A tryptophan on one strand of the bacterial ribosomal silencing factor RsfS marks the site considered here, a surface of strands, helices and loops that mixes hydrophobic and acidic side chains. The binder is a 125-residue nanobody. All structures and effects on binding are computed predictions, not measurements.

Target sequence: MTEEDAYKTARQVVEYALTKKAQDIWLMHIGHLSSIADYFVICQGDSEVQVRAIADAIVDGMQDEGVQVWHREGYDYLHWVLLDYVDVVVHVFHKDTRPFYGLERLWGDAEKEIFSE

Starting nanobody: QVQLQESGGGLVQPGSSLRLSCAASGFSFRLYNMHWVRQAPGKGPEWVSIIENYKGDTNYATSVKGRFSISRDNPSKTLYLQMNSLRPEDSAVYYCARQPLGIGVDYEKGEFPYRGQGTQVTVSS

This is the structural model for those sequences.
Amino acid sequence: MTEEDAYKTARQVVEYALTKKAQDIWLMHIGHLSSIADYFVICQGDSEVQVRAIADAIVDGMQDEGVQVWHREGYDYLHWVLLDYVDVVVHVFHKDTRPFYGLERLWGDAEKEIFSE
Amino acid sequence: QVQLQESGGGLVQPGSSLRLSCAASGFSFRLYNMHWVRQAPGKGPEWVSIIENYKGDTNYATSVKGRFSISRDNPSKTLYLQMNSLRPEDSAVYYCARQPLGIGVDYEKGEFPYRGQGTQVTVSS
């Protein structure tokens, strides 16, 4: 997947997250800083139910686009759901958990786009 | 399910070398900082080393710096610890441990939510 294709994937993820009113969505360009991914998408929900709804909307929507998630984690607890699309990694947090991990600060040198409703 | 399985321990003489391995499964290994932690009988856990996912930066406890080398192979989901110039005080059960993504884990306390069952290293003459 090219970085242009990864960017399209990341933007599609953002659109599906918005359908479930995900908040404070950050699209971060990681590829210049690390080989682990081209982009991170980080967002949050207000409750475990909403975190599940956001994660499901992304997985189902991306599957309808023909893009299968490679690995997913965090569905048991729903405070941090990780969806690994290889070149794009999605983090869906419960609002109370996101500041604790501080991914935005860890990757603070990354260029970013922020989406909100 | 996060699974970590250490191997490569054994009984060796002082001055010997050993290479520990840790096989990881059940998570996206490349996305996590990884650690080695050791625990001698009757003592609390002691942090040994970290390798970061970001740029592969490494750091070591003062007691092992210059003698131990941590490395990882993301395609094979394997973490390594090369231990050289082993001393009797290095005798312990060695665990690999997964750090969550994020900032501010106090790894000097040796407390990690995800670690394996350990491999025994015994250094005696």

Numbering is sequential along each chain and follows no antibody scheme. At the start, binder L101 in CDR3 lies against that tryptophan, target W80. Binder S28, R30 and L31 in CDR1 surround target D84, binder Y32 and R98 engage target E73, and binder Y54 in CDR2 meets target W107. Each candidate is built on the running best, and its mutations carry forward only where stated.

## Candidate 1

Should K to F at position 55 be made, recognition of the target is predicted to improve greatly. The CDR2 lysine has no stable partner, whereas phenylalanine lies against target L106 and W107, plausibly covering a hydrophobic helix surface. The pose shifts: binder S28 and Y32 reach target H71, and binder Y54 replaces L31 against target I36. This becomes the running best.

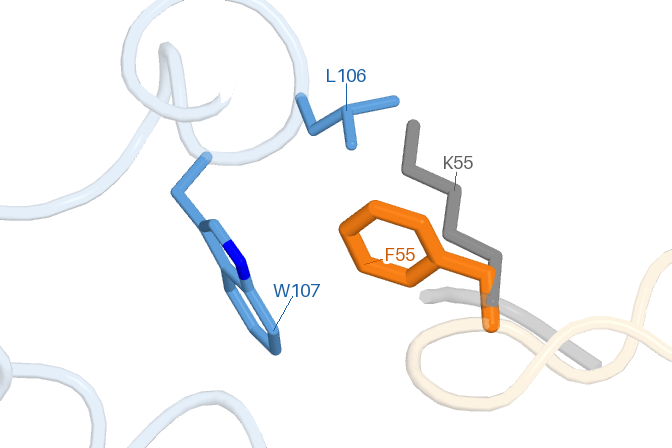
K to F at position 55 beside target L106 and W107, with the old binder laid onto the new pose, the old side chain gray, the new orange and target residues blue. The close-ups each come from a single predicted structure, whose polar contacts are dashed; the discussion ignores those that don't recur across predictions.

## Candidate 2

The variant with F to L at position 27 falls far below the running best in predicted binding. The phenylalanine only grazes target H71, yet the variant cannot be placed reliably. So slight a contact does not explain the loss; the ring may support the shape of CDR1.

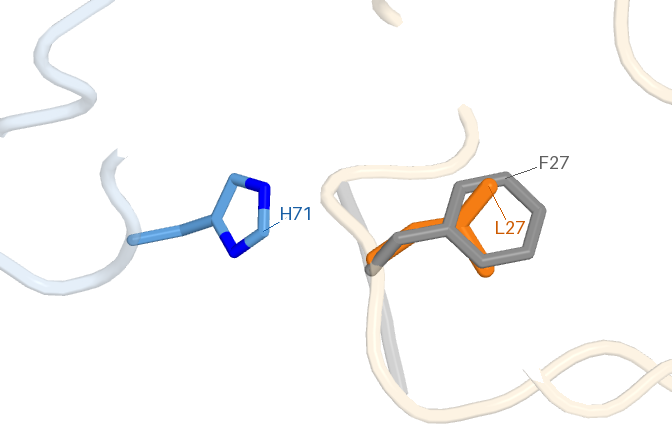
F to L at position 27, with target H71.

## Candidate 3

Here S to G at position 28 and F to S at position 55 together lower predicted binding. Glycine loses the hydrogen bond to target D84 and most contact with H71, while serine 55 gives up target L106 and W107. Either loss could be responsible.

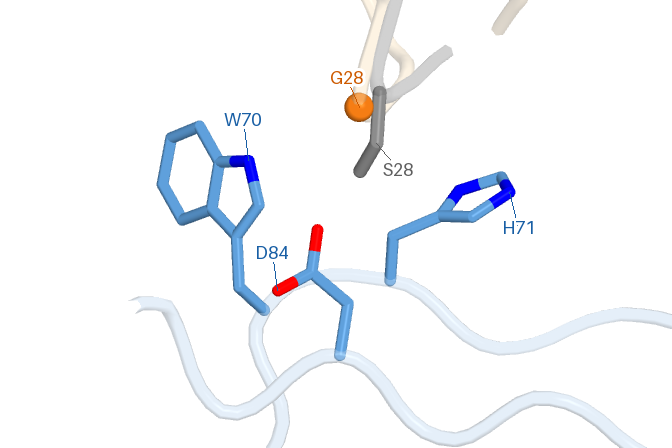
S to G at position 28, with target W70, H71 and D84.

## Candidate 4

For S to L at position 28 with L to Q at position 101, the computed verdict is strongly detrimental. Beforehand, the serine hydrogen-bonds to target D84 and the leucine rests on target E73, W80 and L82. Afterwards no dependable pose emerges, and the two effects cannot be separated.

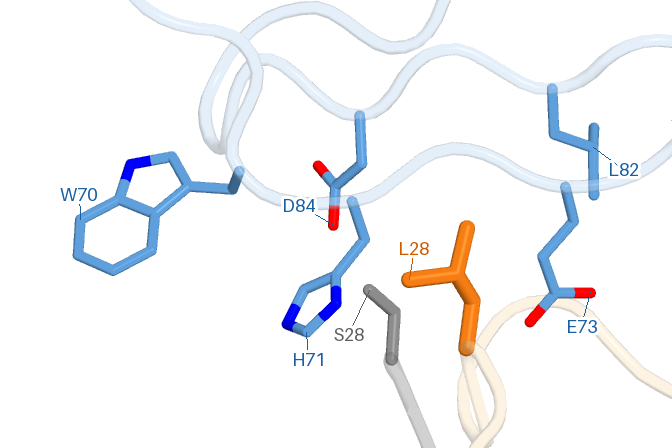
S to L at position 28, near target H71, L82 and D84.

## Candidate 5

The binder bearing Y to V at position 54 is predicted to underperform the running best. Tyrosine spans target I36, F40, L106 and W107. Valine keeps only I36 and L106 of these, suggesting it is too small for the patch. The shifted pose also separates binder F55 from target W107, and binder S28 and Y32 from target H71. A new backbone hydrogen bond to target S34 and a salt bridge from binder D57 to target R105 apparently do not compensate.

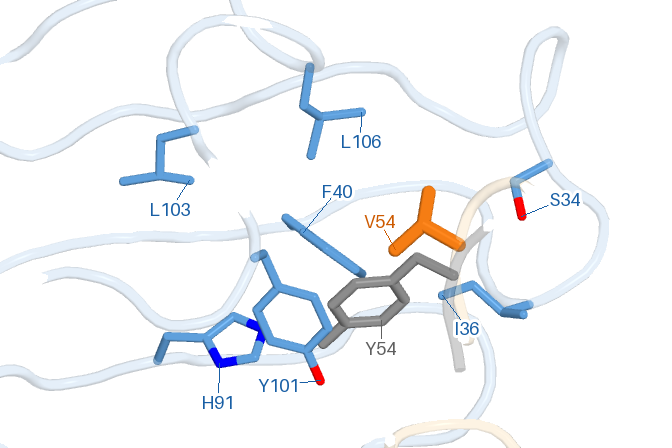
Y to V at position 54, near target S34, I36, F40 and L106.

## Candidate 6

Should Y to F at position 32 be made, recognition is expected to improve. Removing the hydroxyl removes hydrogen bonds to target H71 and E73, while the ring stays against E73. The contacts alone do not explain the gain; perhaps those bonds fail to repay the cost of stripping water from the hydroxyl. The mutation carries forward.

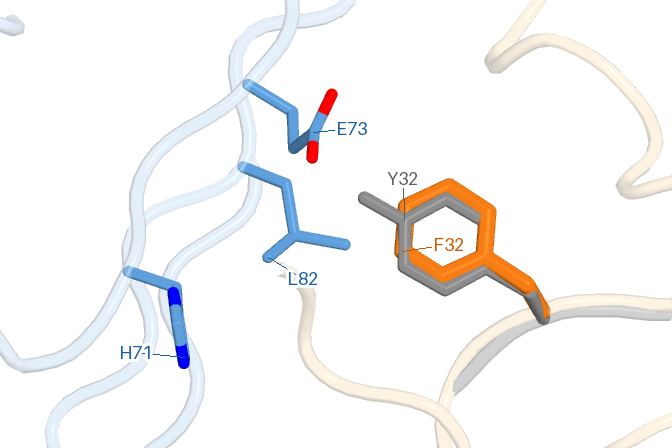
Y to F at position 32, with target H71, E73 and L82.

## Candidate 7

With G to F at position 104, modelled binding parallels the running best. Neither residue makes lasting contact with the target, so the added CDR3 ring appears to go unused.

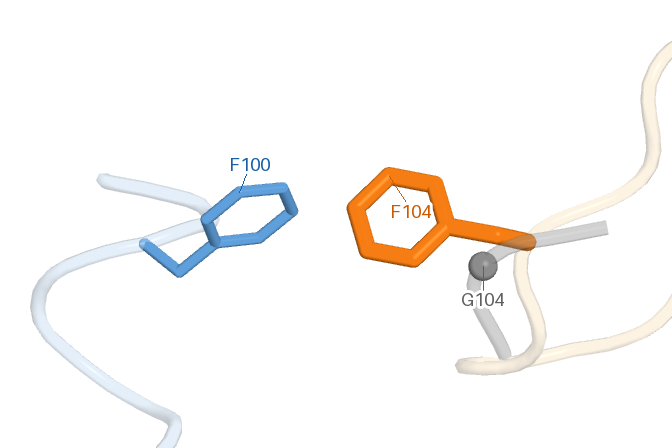
G to F at position 104, with target F100.

## Candidate 8

Here S to D at position 28 and G to D at position 102 sharply lower predicted binding. In the running best, the serine hydrogen-bonds to target D84 and the glycine backbone to target Y101. The variant has no trustworthy pose. Added negative charge may suit this acidic site poorly, though neither mutation is isolated here.

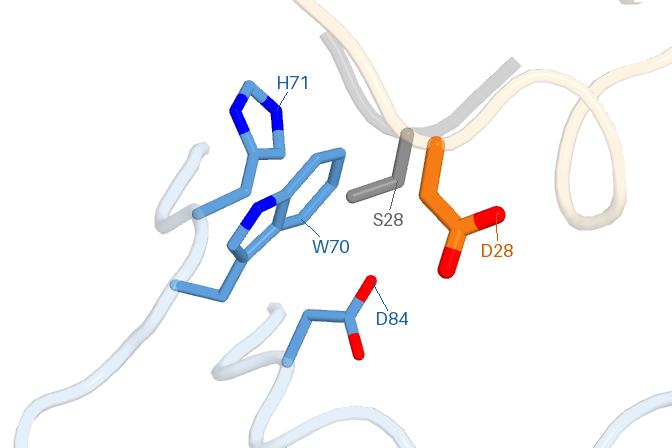
S to D at position 28, with target W70, H71 and D84.

## Candidate 9

For Y to L at position 54, the computed verdict is essentially neutral. Leucine loses target W107 but holds I36, F40 and L106, and adds a backbone hydrogen bond to target S34. Binder R30 and L31 also settle against target I36. Unlike valine, leucine reaches F40, suggesting that hydrophobic reach matters more than aromaticity.

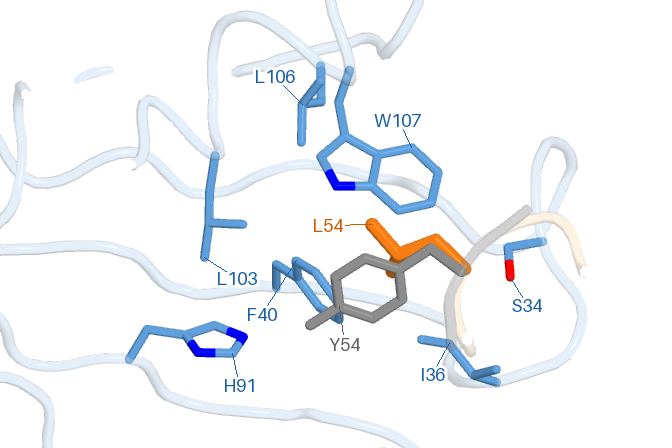
Y to L at position 54, near target I36, F40, L106 and W107.

## Candidate 10

The binder bearing L to R at position 101 is predicted to trail the running best by a wide margin. Leucine covers target E73, W80 and L82, whereas the arginine variant yields no reliable complex. Despite the nearby glutamate, a long, charged side chain probably fits this largely nonpolar spot badly.

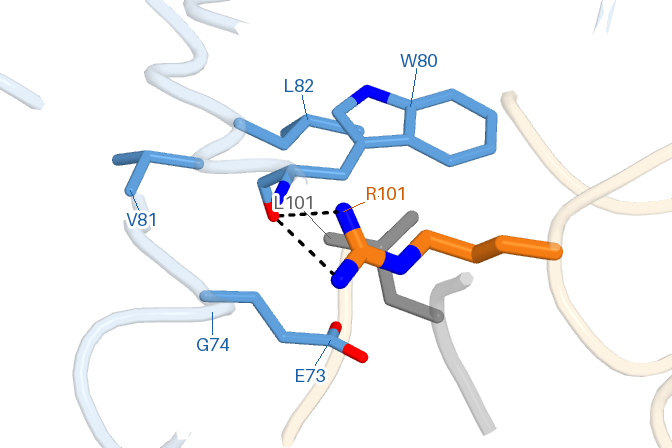
L to R at position 101, near target E73, W80 and L82.

## Candidate 11

Should L to Q at position 101 be made alone, recognition is predicted to deteriorate severely. Glutamine still meets target E73 and W80 and hydrogen-bonds to the backbone of G74 and W80, but loses L82. Binder F32 gains contact with target W80 and L82, and binder Q99 with W80. These additions seem a poor substitute for leucine's nonpolar fit.

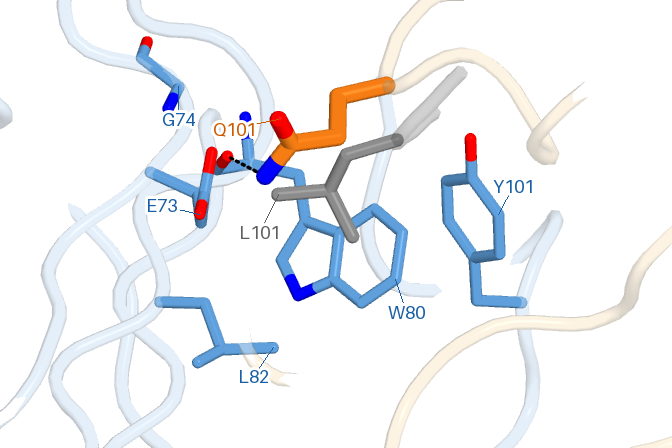
L to Q at position 101, near target E73, G74, W80 and L82.

## Candidate 12

With R to H at position 30 and G to I at position 102, modelled binding falls far short of the running best. The arginine forms a salt bridge with target D84 and hydrogen bonds to the backbone of target I36 and V86, while the glycine backbone bonds to target Y101. The variant's placement is uncertain. Histidine may lack the reach and charge, or isoleucine may strain CDR3.

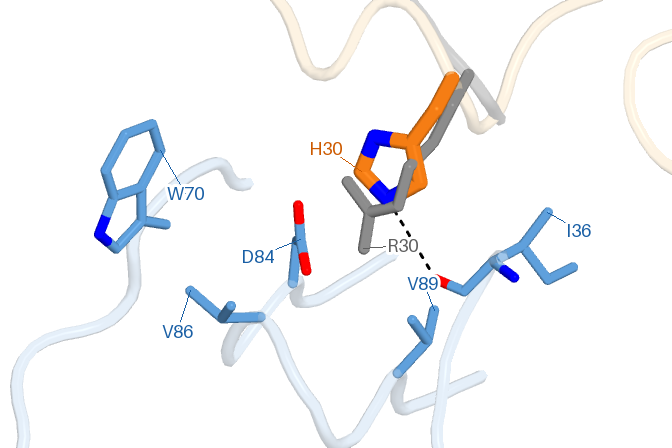
R to H at position 30, near target I36, D84 and V86.

## Candidate 13

Here Q to E at position 99 and I to R at position 103 raise predicted binding. Arginine keeps isoleucine's contact with target Y77 and adds a salt bridge to D76 in the same loop. Position 99 has no consistent target partner before or after. Binder F27 gains target H71, binder F32 trades target E73 for L82, and binder G102 loses its bond to target Y101. The salt bridge is a plausible cause, but neither mutation is tested alone. Both carry forward.

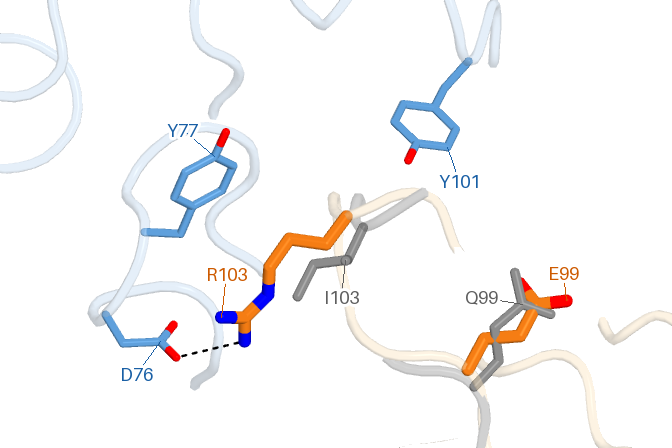
I to R at position 103 and Q to E at position 99, with target D76, Y77 and Y101.

## Candidate 14

For S to D at position 28 alone, the computed verdict is strongly detrimental. Serine hydrogen-bonds to target D84, whereas aspartate sets a like charge beside it and leans on target W70 instead of H71. Binder F27 loses target H71, and binder L31 loses target D84. Repulsion and the missing hydrogen bond are the likely causes.

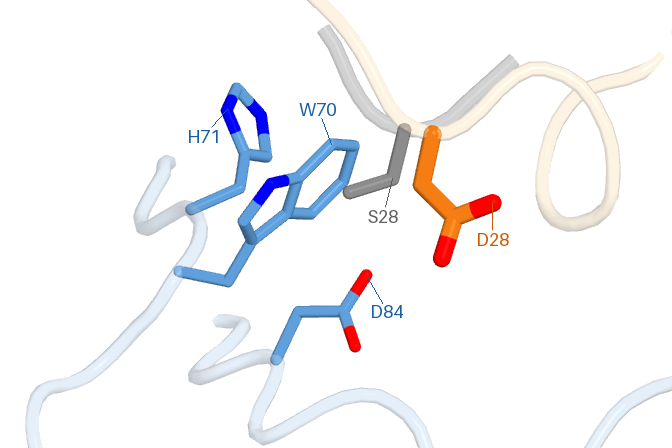
S to D at position 28, with target W70, H71 and D84.

## Candidate 15

The binder bearing L to Y at position 101 is expected to underperform the running best greatly. Tyrosine retains target E73 and W80, adds L82 and hydrogen-bonds to W80, and binder F32 regains target E73. However, binder F27, S28 and R103 lose packing against target H71, D84 and Y77, respectively. The larger ring may fit only at the expense of the surrounding interface.

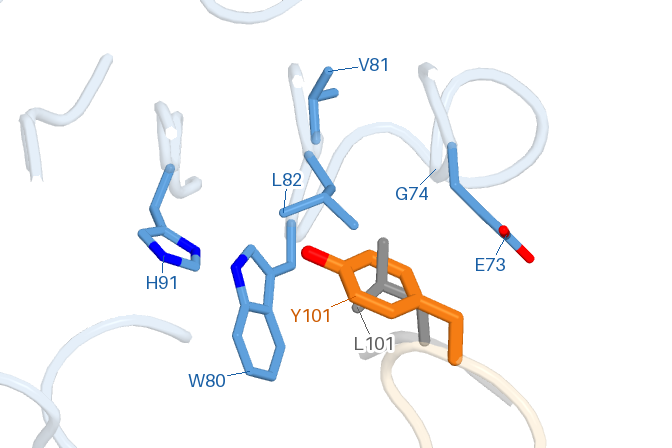
L to Y at position 101, near target E73, W80 and L82.

## Candidate 16

Should R to K at position 98 be made, predicted recognition continues almost unaltered. Lysine preserves the salt bridge to target E73, suggesting that either positive side chain serves. Binder F32 moves from target L82 to E73, and binder F27 leaves target H71.

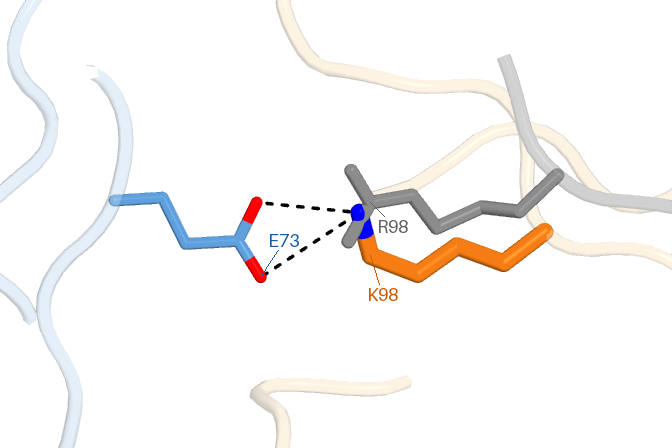
R to K at position 98, with target E73.

## Candidate 17

With G to R at position 104, modelled binding roughly matches the running best. Glycine only brushes target Y101, while arginine lies against target F100. Binder R103 loses its salt bridge to target D76, and binder F27 and F32 change contacts as in the previous candidate. Gains and losses may cancel.

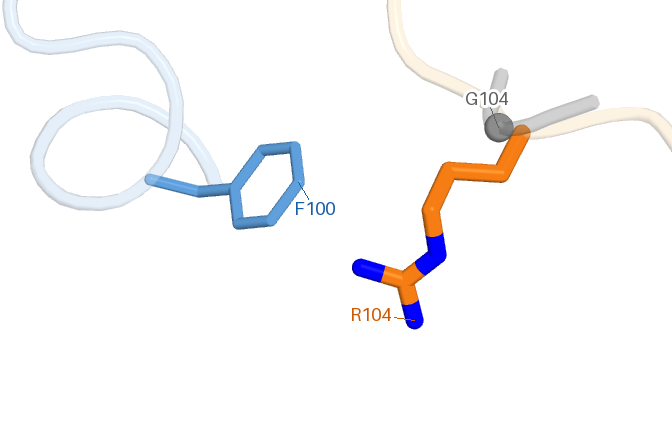
G to R at position 104, with target F100.

## The overall best design

Candidate 13 ranks highest, with a confidently modelled interface and predicted binding far better than the start. It carries Y to F at position 32, K to F at position 55, Q to E at position 99 and I to R at position 103.

Final nanobody: QVQLQESGGGLVQPGSSLRLSCAASGFSFRLFNMHWVRQAPGKGPEWVSIIENYFGDTNYATSVKGRFSISRDNPSKTLYLQMNSLRPEDSAVYYCAREPLGRGVDYEKGEFPYRGQGTQVTVSS

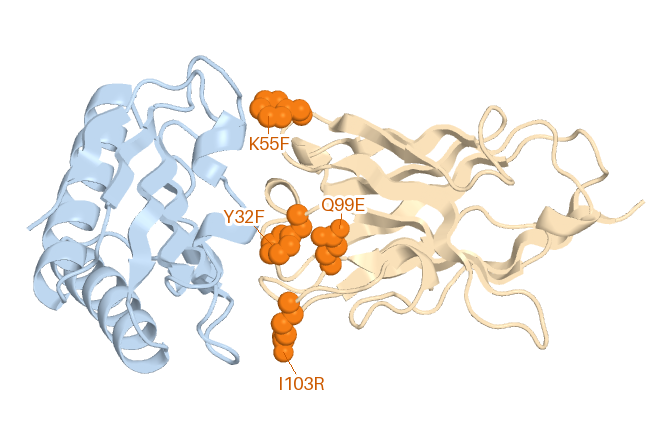
The final complex, with the target pale blue, the binder pale orange and side chains that differ from the start as orange spheres.

## What RsfS asks of a binder

In CDR2, the predictions favor hydrophobic cover for target I36, F40, L106 and W107: phenylalanine at binder position 55, and tyrosine or leucine at 54. In CDR1, they favor a small hydrogen-bonding serine at 28 facing target D84, alongside binder R30 and L31, with phenylalanine at 27 and 32. In CDR3, they favor leucine at 101 against target W80, and accept arginine or lysine at 98 opposite target E73. Arginine at 103 beside target D76 is also favored, though tested only with glutamate at 99. Position 104 tolerates bulk without benefit.

The predictions argue against negative charge at binder position 28, polar, charged or larger replacements at 101, a short side chain at 54, lysine at 55 and loss of the ring at 27. Extra hydrogen bonds alone are a poor guide to predicted binding at this site.